# Substitutions in a nanobody against a HIRAN domain-containing protein

The target was a HIRAN domain-containing protein from Rhodobacterales.

Target sequence: MHPLIYSCKLMQTPSDLGRFRLCPGDDLEIGLDDDHVAMLARPRTWASRFVGRGLRPVGRVGSEHEASLRPLVEEGRHMRVRVVNVDGFVDRPEAITISVWVQG

Starting nanobody, numbered sequentially: EVQLVESGGGLVQPGGSLTLSCAASGSDFRLVAMAWYRQAPGKKRELVAGIVTSGKTLYMDSVKGRFTISRDNAKNSVYLQMNSLRAEDTAVYYCTAEYEDPETGEETEYWGQGTLVTVSS

Predicted starting complex, target first:
Amino acid sequence: MHPLIYSCKLMQTPSDLGRFRLCPGDDLEIGLDDDHVAMLARPRTWASRFVGRGLRPVGRVGSEHEASLRPLVEEGRHMRVRVVNVDGFVDRPEAITISVWVQG
Amino acid sequence: EVQLVESGGGLVQPGGSLTLSCAASGSDFRLVAMAWYRQAPGKKRELVAGIVTSGKTLYMDSVKGRFTISRDNAKNSVYLQMNSLRAEDTAVYYCTAEYEDPETGEETEYWGQGTLVTVSS
Repeated sequence: MHPLIYSCKLMQTPSDLGRFRLCPGDDLEIGLDDDHVAMLARPRTWASRFVGRGLRPVGRVGSEHEASLRPLVEEGRHMRVRVVNVDGFVDRPEAITISVWVQG
Repeated sequence: EVQLVESGGGLVQPGGSLTLSCAASGSDFRLVAMAWYRQAPGKKRELVAGIVTSGKTLYMDSVKGRFTISRDNAKNSVYLQMNSLRAEDTAVYYCTAEYEDPETGEETEYWGQGTLVTVSS
């Protein structure tokens, strides 16, 4: 795997982002949501162990990065999205920074 | 919006019992979970007990066997029966409810104002 995006800030994050309890080192999934490339995760609340939760969008990347990512997502390339940094508190994050790696 | 109204707090002696009640009003579709949290002075807020719509429950270790959470789905209400109360149970108790948007899956957590439980001789 090689780096495609070393660091970028997630945009258009949901109002309940803190429920995902994202931490540096966490992996995110990547896919299409509403015809846009989106990073996906499952909520991590006490209830999640009893009530199934699907993958939900936790943010998008800027348009310049989306143009690079979209063909790779559409062809099903092996990709790794990792949380690099979280500004704020885990239950009340202010900003999430990610890296994206792709298999060659 | 969901509004939560707690009741049942008060002063009780060690070894005594209290029942806390919480009713959710307003838009009540898709309440997936209800819970009680507590916060003692100078301490972090902690989950005491939770219940989901299927009836499955969770308790913090220090209250297992003493506290029982129950739910009336028809009334969107949750109850906490507290038995064998100890001084360490003294705290403000908060009712919470989790609402899931049926379209987006986005979750909103609502909190009540809190009800004080004081365990003292």

All structures and outcomes below were predicted computationally, and none was checked by experiment.

## D28T, A33G and E100R

In the starting nanobody, Ala33 rested against target Trp46, while Asp28 and Glu100 had no stable target contacts. Replacing them was computed to be neutral, so the starting design remained the current lead. Gly33 only grazed Trp46, and Arg100 put a positive charge near target Arg53, without evident net cost.

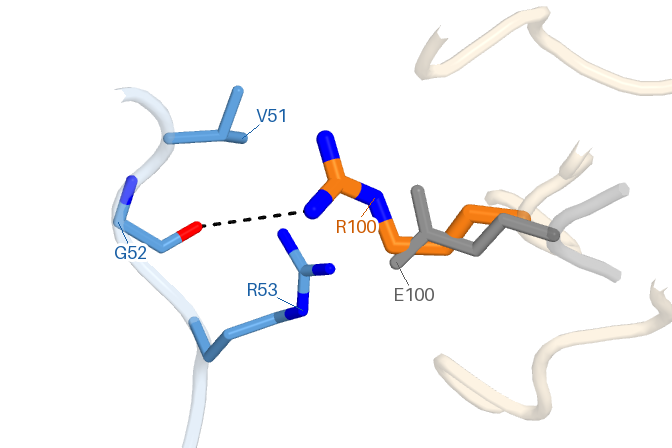
E100R near target Val51, Gly52 and Arg53, with the old side chain gray, the new one orange and target residues blue. Here and below, any dashes link polar atoms that lie close in one sampled model; the text goes by what most predictions agree on, which may be fewer bonds.

## V32L and K56A

Binder Val32 brushed target Val51 and Arg53, and binder Lys56 lay against target Phe50. The pair of substitutions was computed to be unfavorable, and no reliable binding pose emerged. Removing lysine's long aliphatic chain may have uncovered Phe50, although V32L could also have contributed.

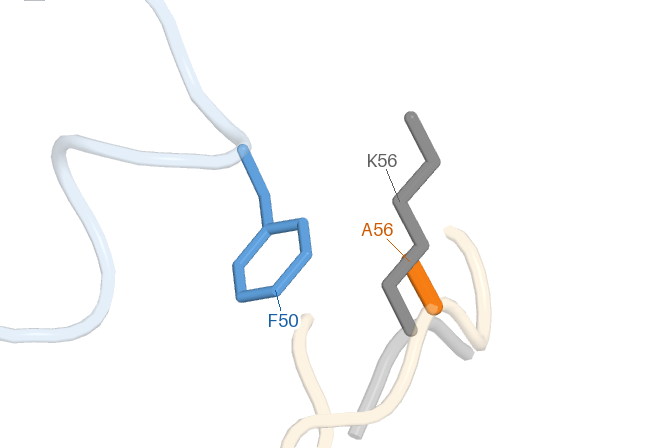
K56A beside target Phe50.

## A33G and E106D

Binder Ala33 contacted target Trp46, while binder Glu106 hydrogen-bonded to target Ser15 and sat against the like-charged Asp16. This design was computed to be on a par with the current lead. Gly33 largely released Trp46, and Asp106 formed a salt bridge with target Arg56. That bridge may have offset the binder's reduced contact with target Asp16 and Arg19.

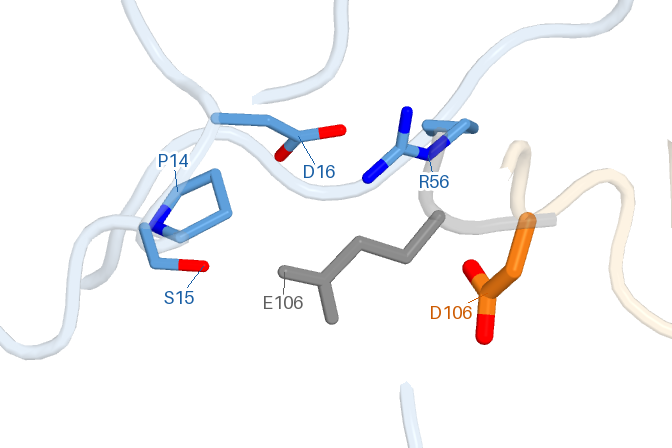
E106D with target Ser15, Asp16 and Arg56.

## E100K and E107D

Binder Glu100 lacked a steady partner, whereas Glu107 formed salt bridges with target Arg19 and Arg53 and a backbone hydrogen bond with Asp16. The computed effect was neutral. The shorter Asp107 kept only Arg53, but Lys100 hydrogen-bonded to the backbone of target Gly52. Binder Glu98 and Glu106 also picked up target Thr45 and Arg56, respectively, suggesting that CDR3 could trade polar partners.

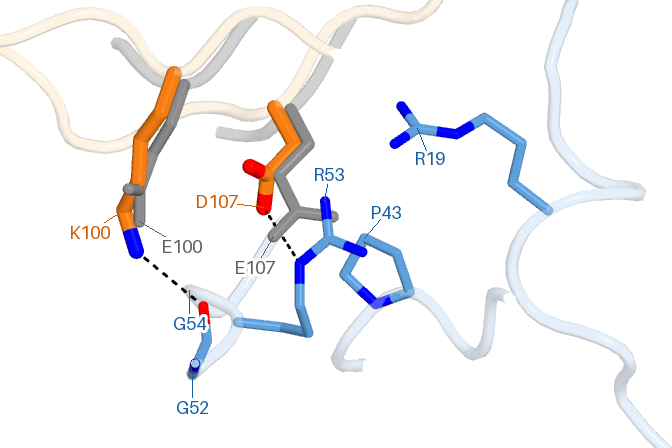
E107D and E100K near target Arg19, Gly52 and Arg53, with the old binder overlaid on the new pose.

## E98L, E107N and E109Q

All three binder glutamates formed salt bridges with target Arg19, and Glu98 and Glu107 also paired with target Arg53. Replacing them together was computed to be strongly unfavorable. The binder could not be placed confidently, probably because the uncharged replacements no longer complemented these arginines.

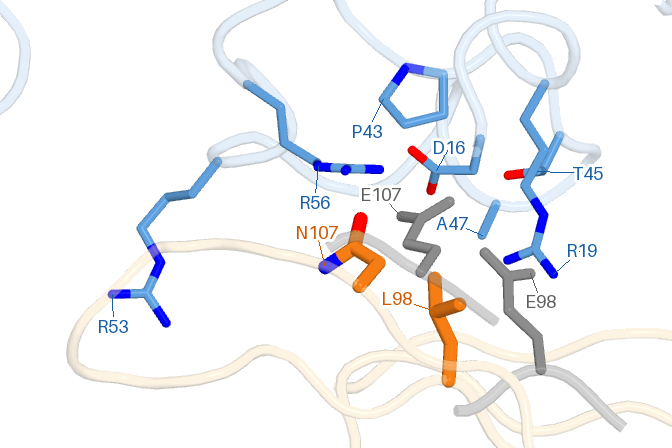
E107N and E98L with target Asp16, Arg19 and Arg53.

## V32P, I51L and L58F

Binder Leu58 pressed against target Phe50, while Val32 skimmed target Val51 and Arg53, and binder Ile51 skimmed target Trp46. The combination was computed to be unfavorable and yielded no dependable pose. Proline may have distorted CDR1, or phenylalanine crowded Phe50, but the effects were not separated.

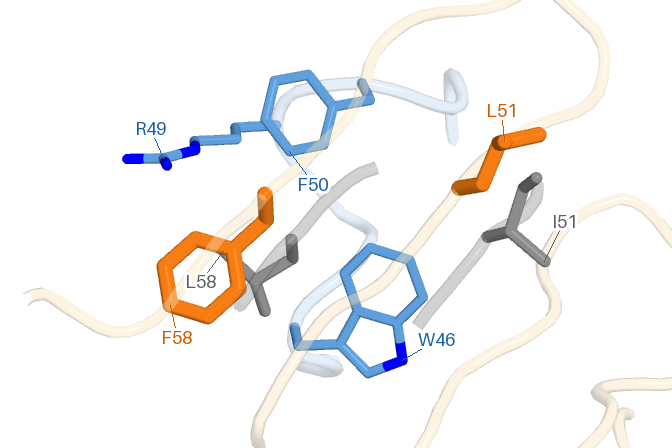
L58F and I51L beside target Trp46, Arg49 and Phe50.

## T57Y

Binder Thr57 made only glancing contact with target Phe50. Tyrosine was computed to make little difference and was not retained. Its larger ring engaged Phe50 no more closely, suggesting a peripheral position.

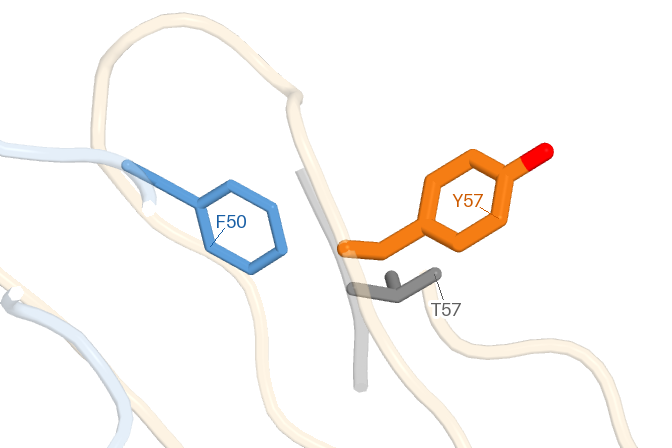
T57Y near target Phe50.

## A35K, I51V and E98K

Binder Ala35 sat against target Trp46, which binder Ile51 touched lightly, and binder Glu98 paired with target Arg19 and Arg53. These substitutions were computed to be highly unfavorable, leaving the pose unresolved. Plausibly, Lys35 forced bulk and charge against the tryptophan, while Lys98 repelled the arginines.

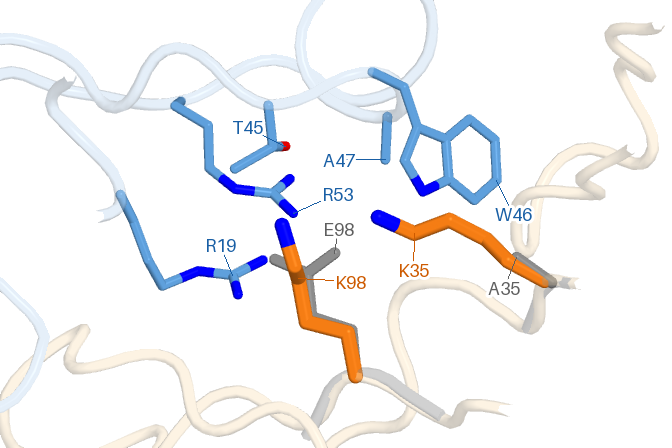
E98K and A35K near target Arg19, Trp46 and Arg53, with the variant overlaid on the earlier pose.

## E98Q

Binder Glu98, salt-bridged to target Arg19 and Arg53, was changed alone to its amide counterpart. The result was computed to be neutral, and the current lead was unchanged. Gln98 merely brushed target Arg19 and Thr45. Its charge therefore appeared dispensable, perhaps because binder Glu107 and Glu109 remained.

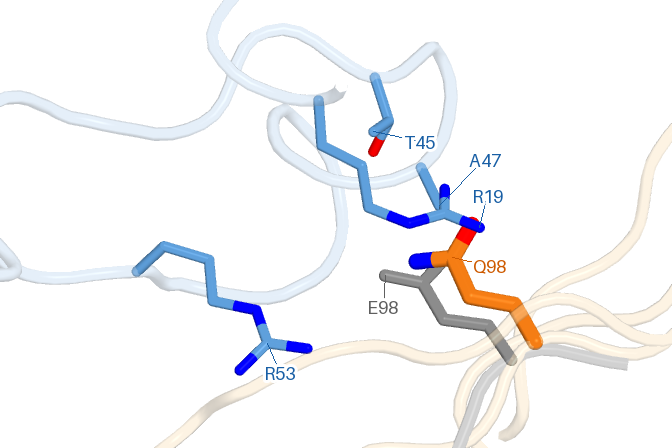
E98Q with target Arg19, Thr45 and Arg53.

## M34G, V52E and E106R

Binder Val52 nestled among target Trp46, Ala47, Phe50 and Val51. Binder Met34 grazed Trp46, and Glu106 contacted target Ser15 and Asp16. A strongly unfavorable effect was computed, with no trustworthy pose. Burying Glu52 among nonpolar groups was a likely cause, although the other substitutions could have added to it.

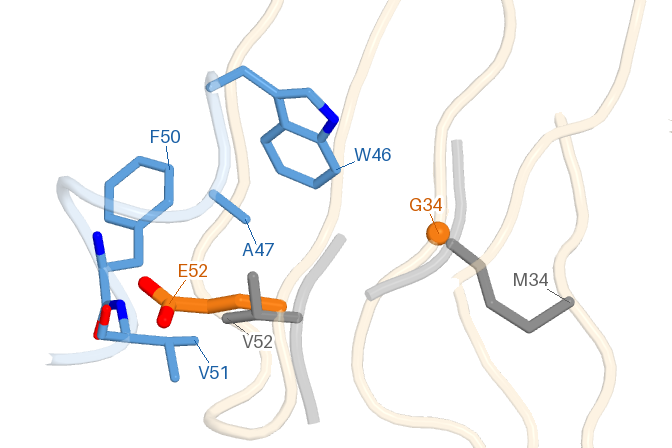
V52E and M34G near target Trp46, Ala47, Phe50 and Val51, with the variant overlaid on the earlier pose.

## V32E and E106G

Binder Val32 lay at the edge of target Val51 and Arg53, while binder Glu106 met target Ser15 and Asp16. The design was computed to be comparable to the current lead. Glu32 and Gly106 just reached target Val51 and Arg56, respectively, and neighboring contacts with Asp16 and Arg19 diminished. Relief of repulsion from Asp16 may have compensated.

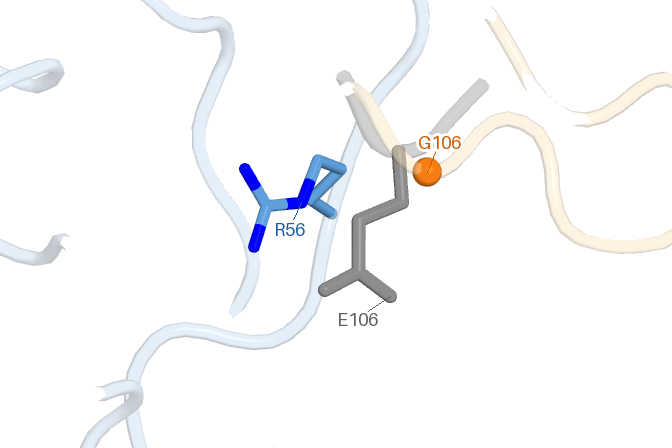
E106G near target Arg56, with the old binder overlaid on the new pose.

## G50I and V52Y

Binder Gly50 lightly touched target Trp46, part of the nonpolar patch covered by binder Val52. Enlarging both was computed to be markedly unfavorable. No convincing pose was found, possibly because the added bulk filled space needed by target Trp46 and Phe50.

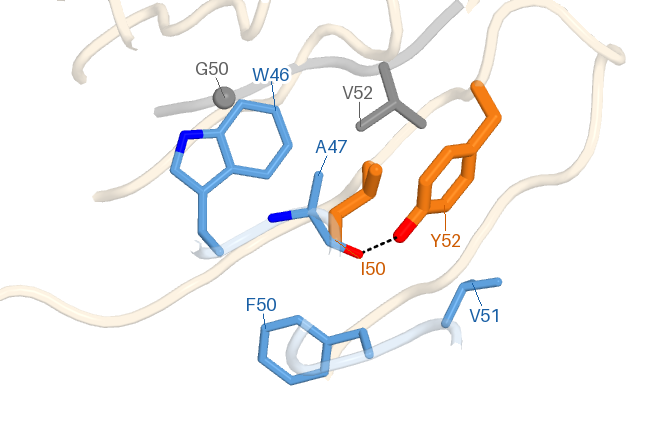
V52Y and G50I with target Trp46, Ala47, Phe50 and Val51.

## M34Y and I51M

Binder Met34 and Ile51 both had marginal contact with target Trp46. Their replacement was computed to be favorable, and this design became the current lead. Tyr34 and Met51 remained marginal, while binder Glu107 gained packing against target Pro43. The direct contacts did not explain the gain, and neither substitution could be credited alone.

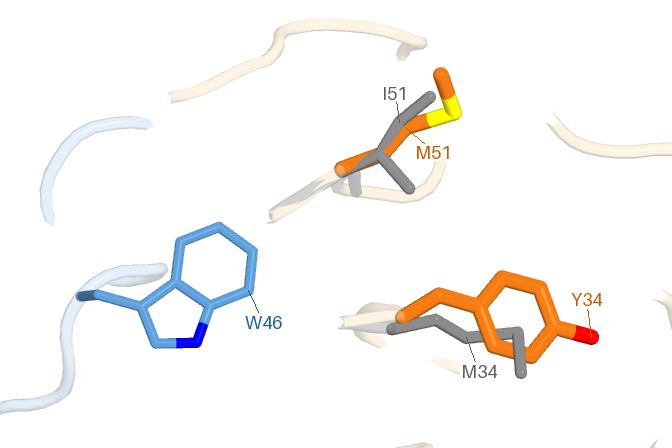
M34Y and I51M near target Trp46.

## V32I

In the current lead, Val32 just reached target Arg53. Isoleucine was computed to be favorable and was carried forward. It brushed target Ala47 as well as Arg53, so its extra carbon may have improved the fit at the rim, although such light contacts were thin evidence.

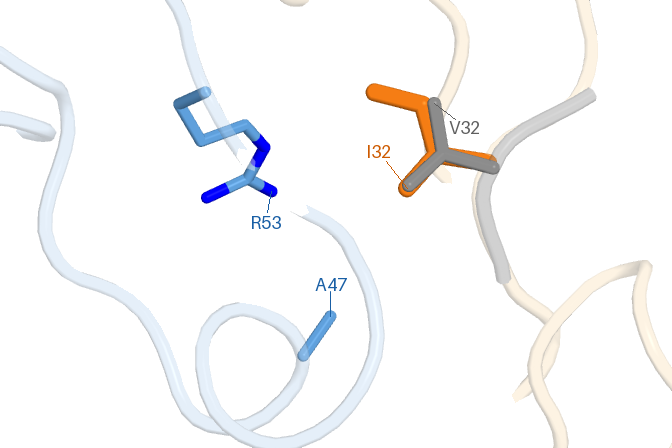
V32I beside target Ala47 and Arg53.

## F29G, I32V and M51I

Binder Phe29 had no persistent target contact, Ile32 skimmed target Ala47 and Arg53, and Met51 skimmed target Trp46. This set was computed to be unfavorable. Val32 settled against target Val51 and binder Glu100 paired with Arg53, so the new contacts did not account for the decline. Undoing V32I was a plausible cause, given its benefit in isolation.

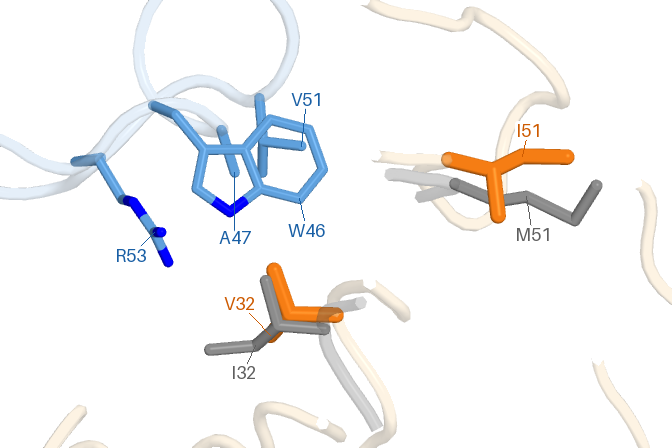
I32V and M51I with target Trp46, Ala47, Val51 and Arg53.

## F29G, M51I and L58P

Binder Leu58 lay against target Arg49 and Phe50, while binder Phe29 had no steady contact and Met51 grazed target Trp46. The substitutions were computed to be favorable, and all three entered the current lead. Pro58 contacted both Trp46 and Phe50, and binder Glu100 replaced Glu98 in a salt bridge with target Arg53. Gly29 and Ile51 added no contacts. Proline's compact ring may have suited the aromatic pair, but the preceding design also differed at position 32, so L58P was not isolated.

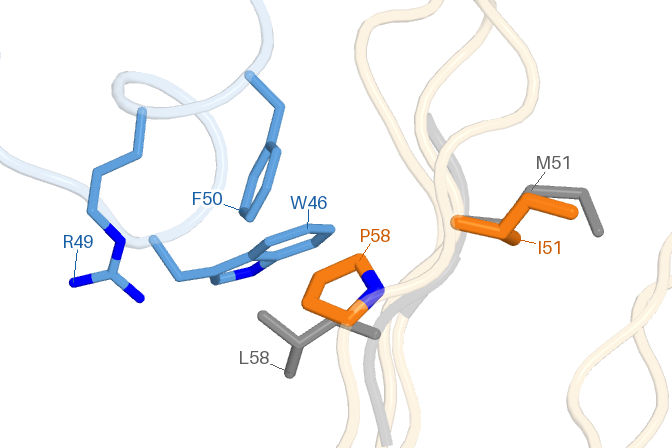
L58P and M51I beside target Trp46, Arg49 and Phe50.

## E100G and E109R

Binder Glu100 and Glu109 formed salt bridges with target Arg53 and Arg19, respectively. Substituting both was computed to be strongly unfavorable. Gly100 lost contact, Arg109 approached the like-charged Arg19, and binder Glu107 lost its own bridge to that arginine. Repulsion combined with lost charge pairing was the likely explanation.

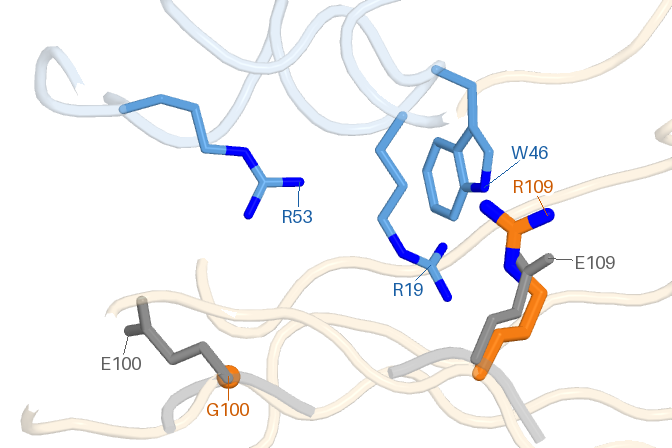
E109R and E100G with target Arg19, Trp46 and Arg53.

## T104D, G105T and E106D

Binder Thr104 brushed target Arg56, with which Gly105 made a backbone hydrogen bond, and binder Glu106 contacted target Ser15 and Asp16. The design was computed to be unfavorable. Asp104 had no stable partner, Thr105 and Asp106 only skimmed Arg56, and binder Glu107 lost its hydrogen bond and packing, although Glu98 gained contacts with target Thr45 and Arg53. Because E106D had been tolerated in an earlier combination, losing glycine's flexibility may have mattered more.

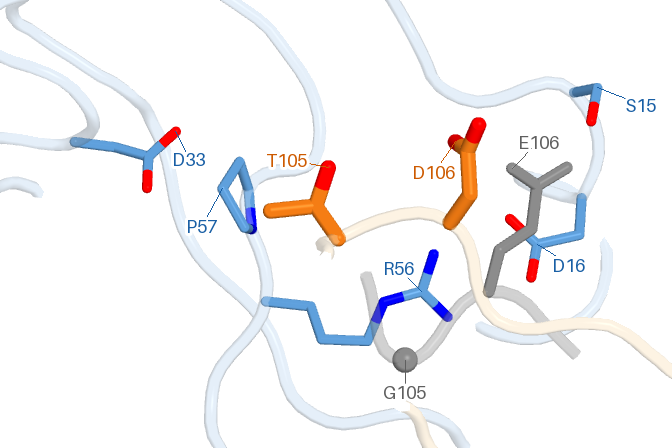
E106D and G105T with target Ser15, Asp16 and Arg56.

## The design carrying F29G, V32I, M34Y and L58P

The best design combined these four substitutions, with binder position 51 restored to isoleucine. It was computed to be far more favorable than the start, and its interface was predicted with moderate confidence.

Final sequence: EVQLVESGGGLVQPGGSLTLSCAASGSDGRLIAYAWYRQAPGKKRELVAGIVTSGKTPYMDSVKGRFTISRDNAKNSVYLQMNSLRAEDTAVYYCTAEYEDPETGEETEYWGQGTLVTVSS

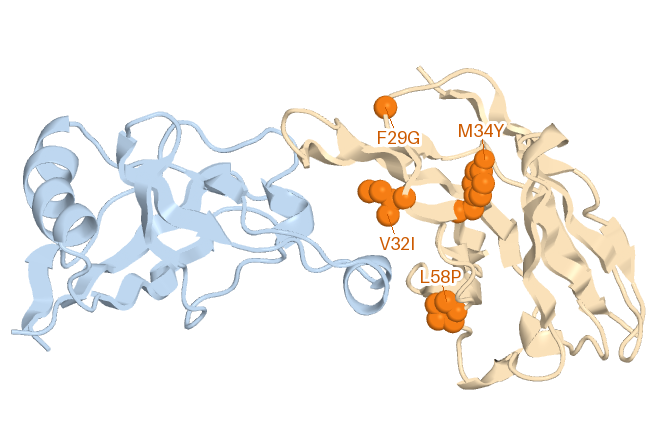
The final complex, with the target pale blue, the binder pale orange and side chains differing from the start as orange spheres.

The predictions favored a compact, nonpolar surface around target Trp46 and Phe50. Binder Ala33, Ala35 and Leu47 met the tryptophan, Lys56 met the phenylalanine, and Val52 and Pro58 met both. Isoleucine was preferred to valine at binder position 32, whereas Gly29, Tyr34 and Pro58 were supported only in combinations. Designs placing charge or bulk at binder positions 35, 50 or 52 were strongly disfavored.

Opposite target Arg19 and Arg53, the predictions favored an acidic CDR3, supplied by Glu98, Glu100, Glu107 and Glu109, with Gly105 retained beside target Arg56. Binder positions 98, 100 and 106 tolerated some variation. The changes to avoid were those that neutralized several of these glutamates together or placed a positive charge beside target Arg19.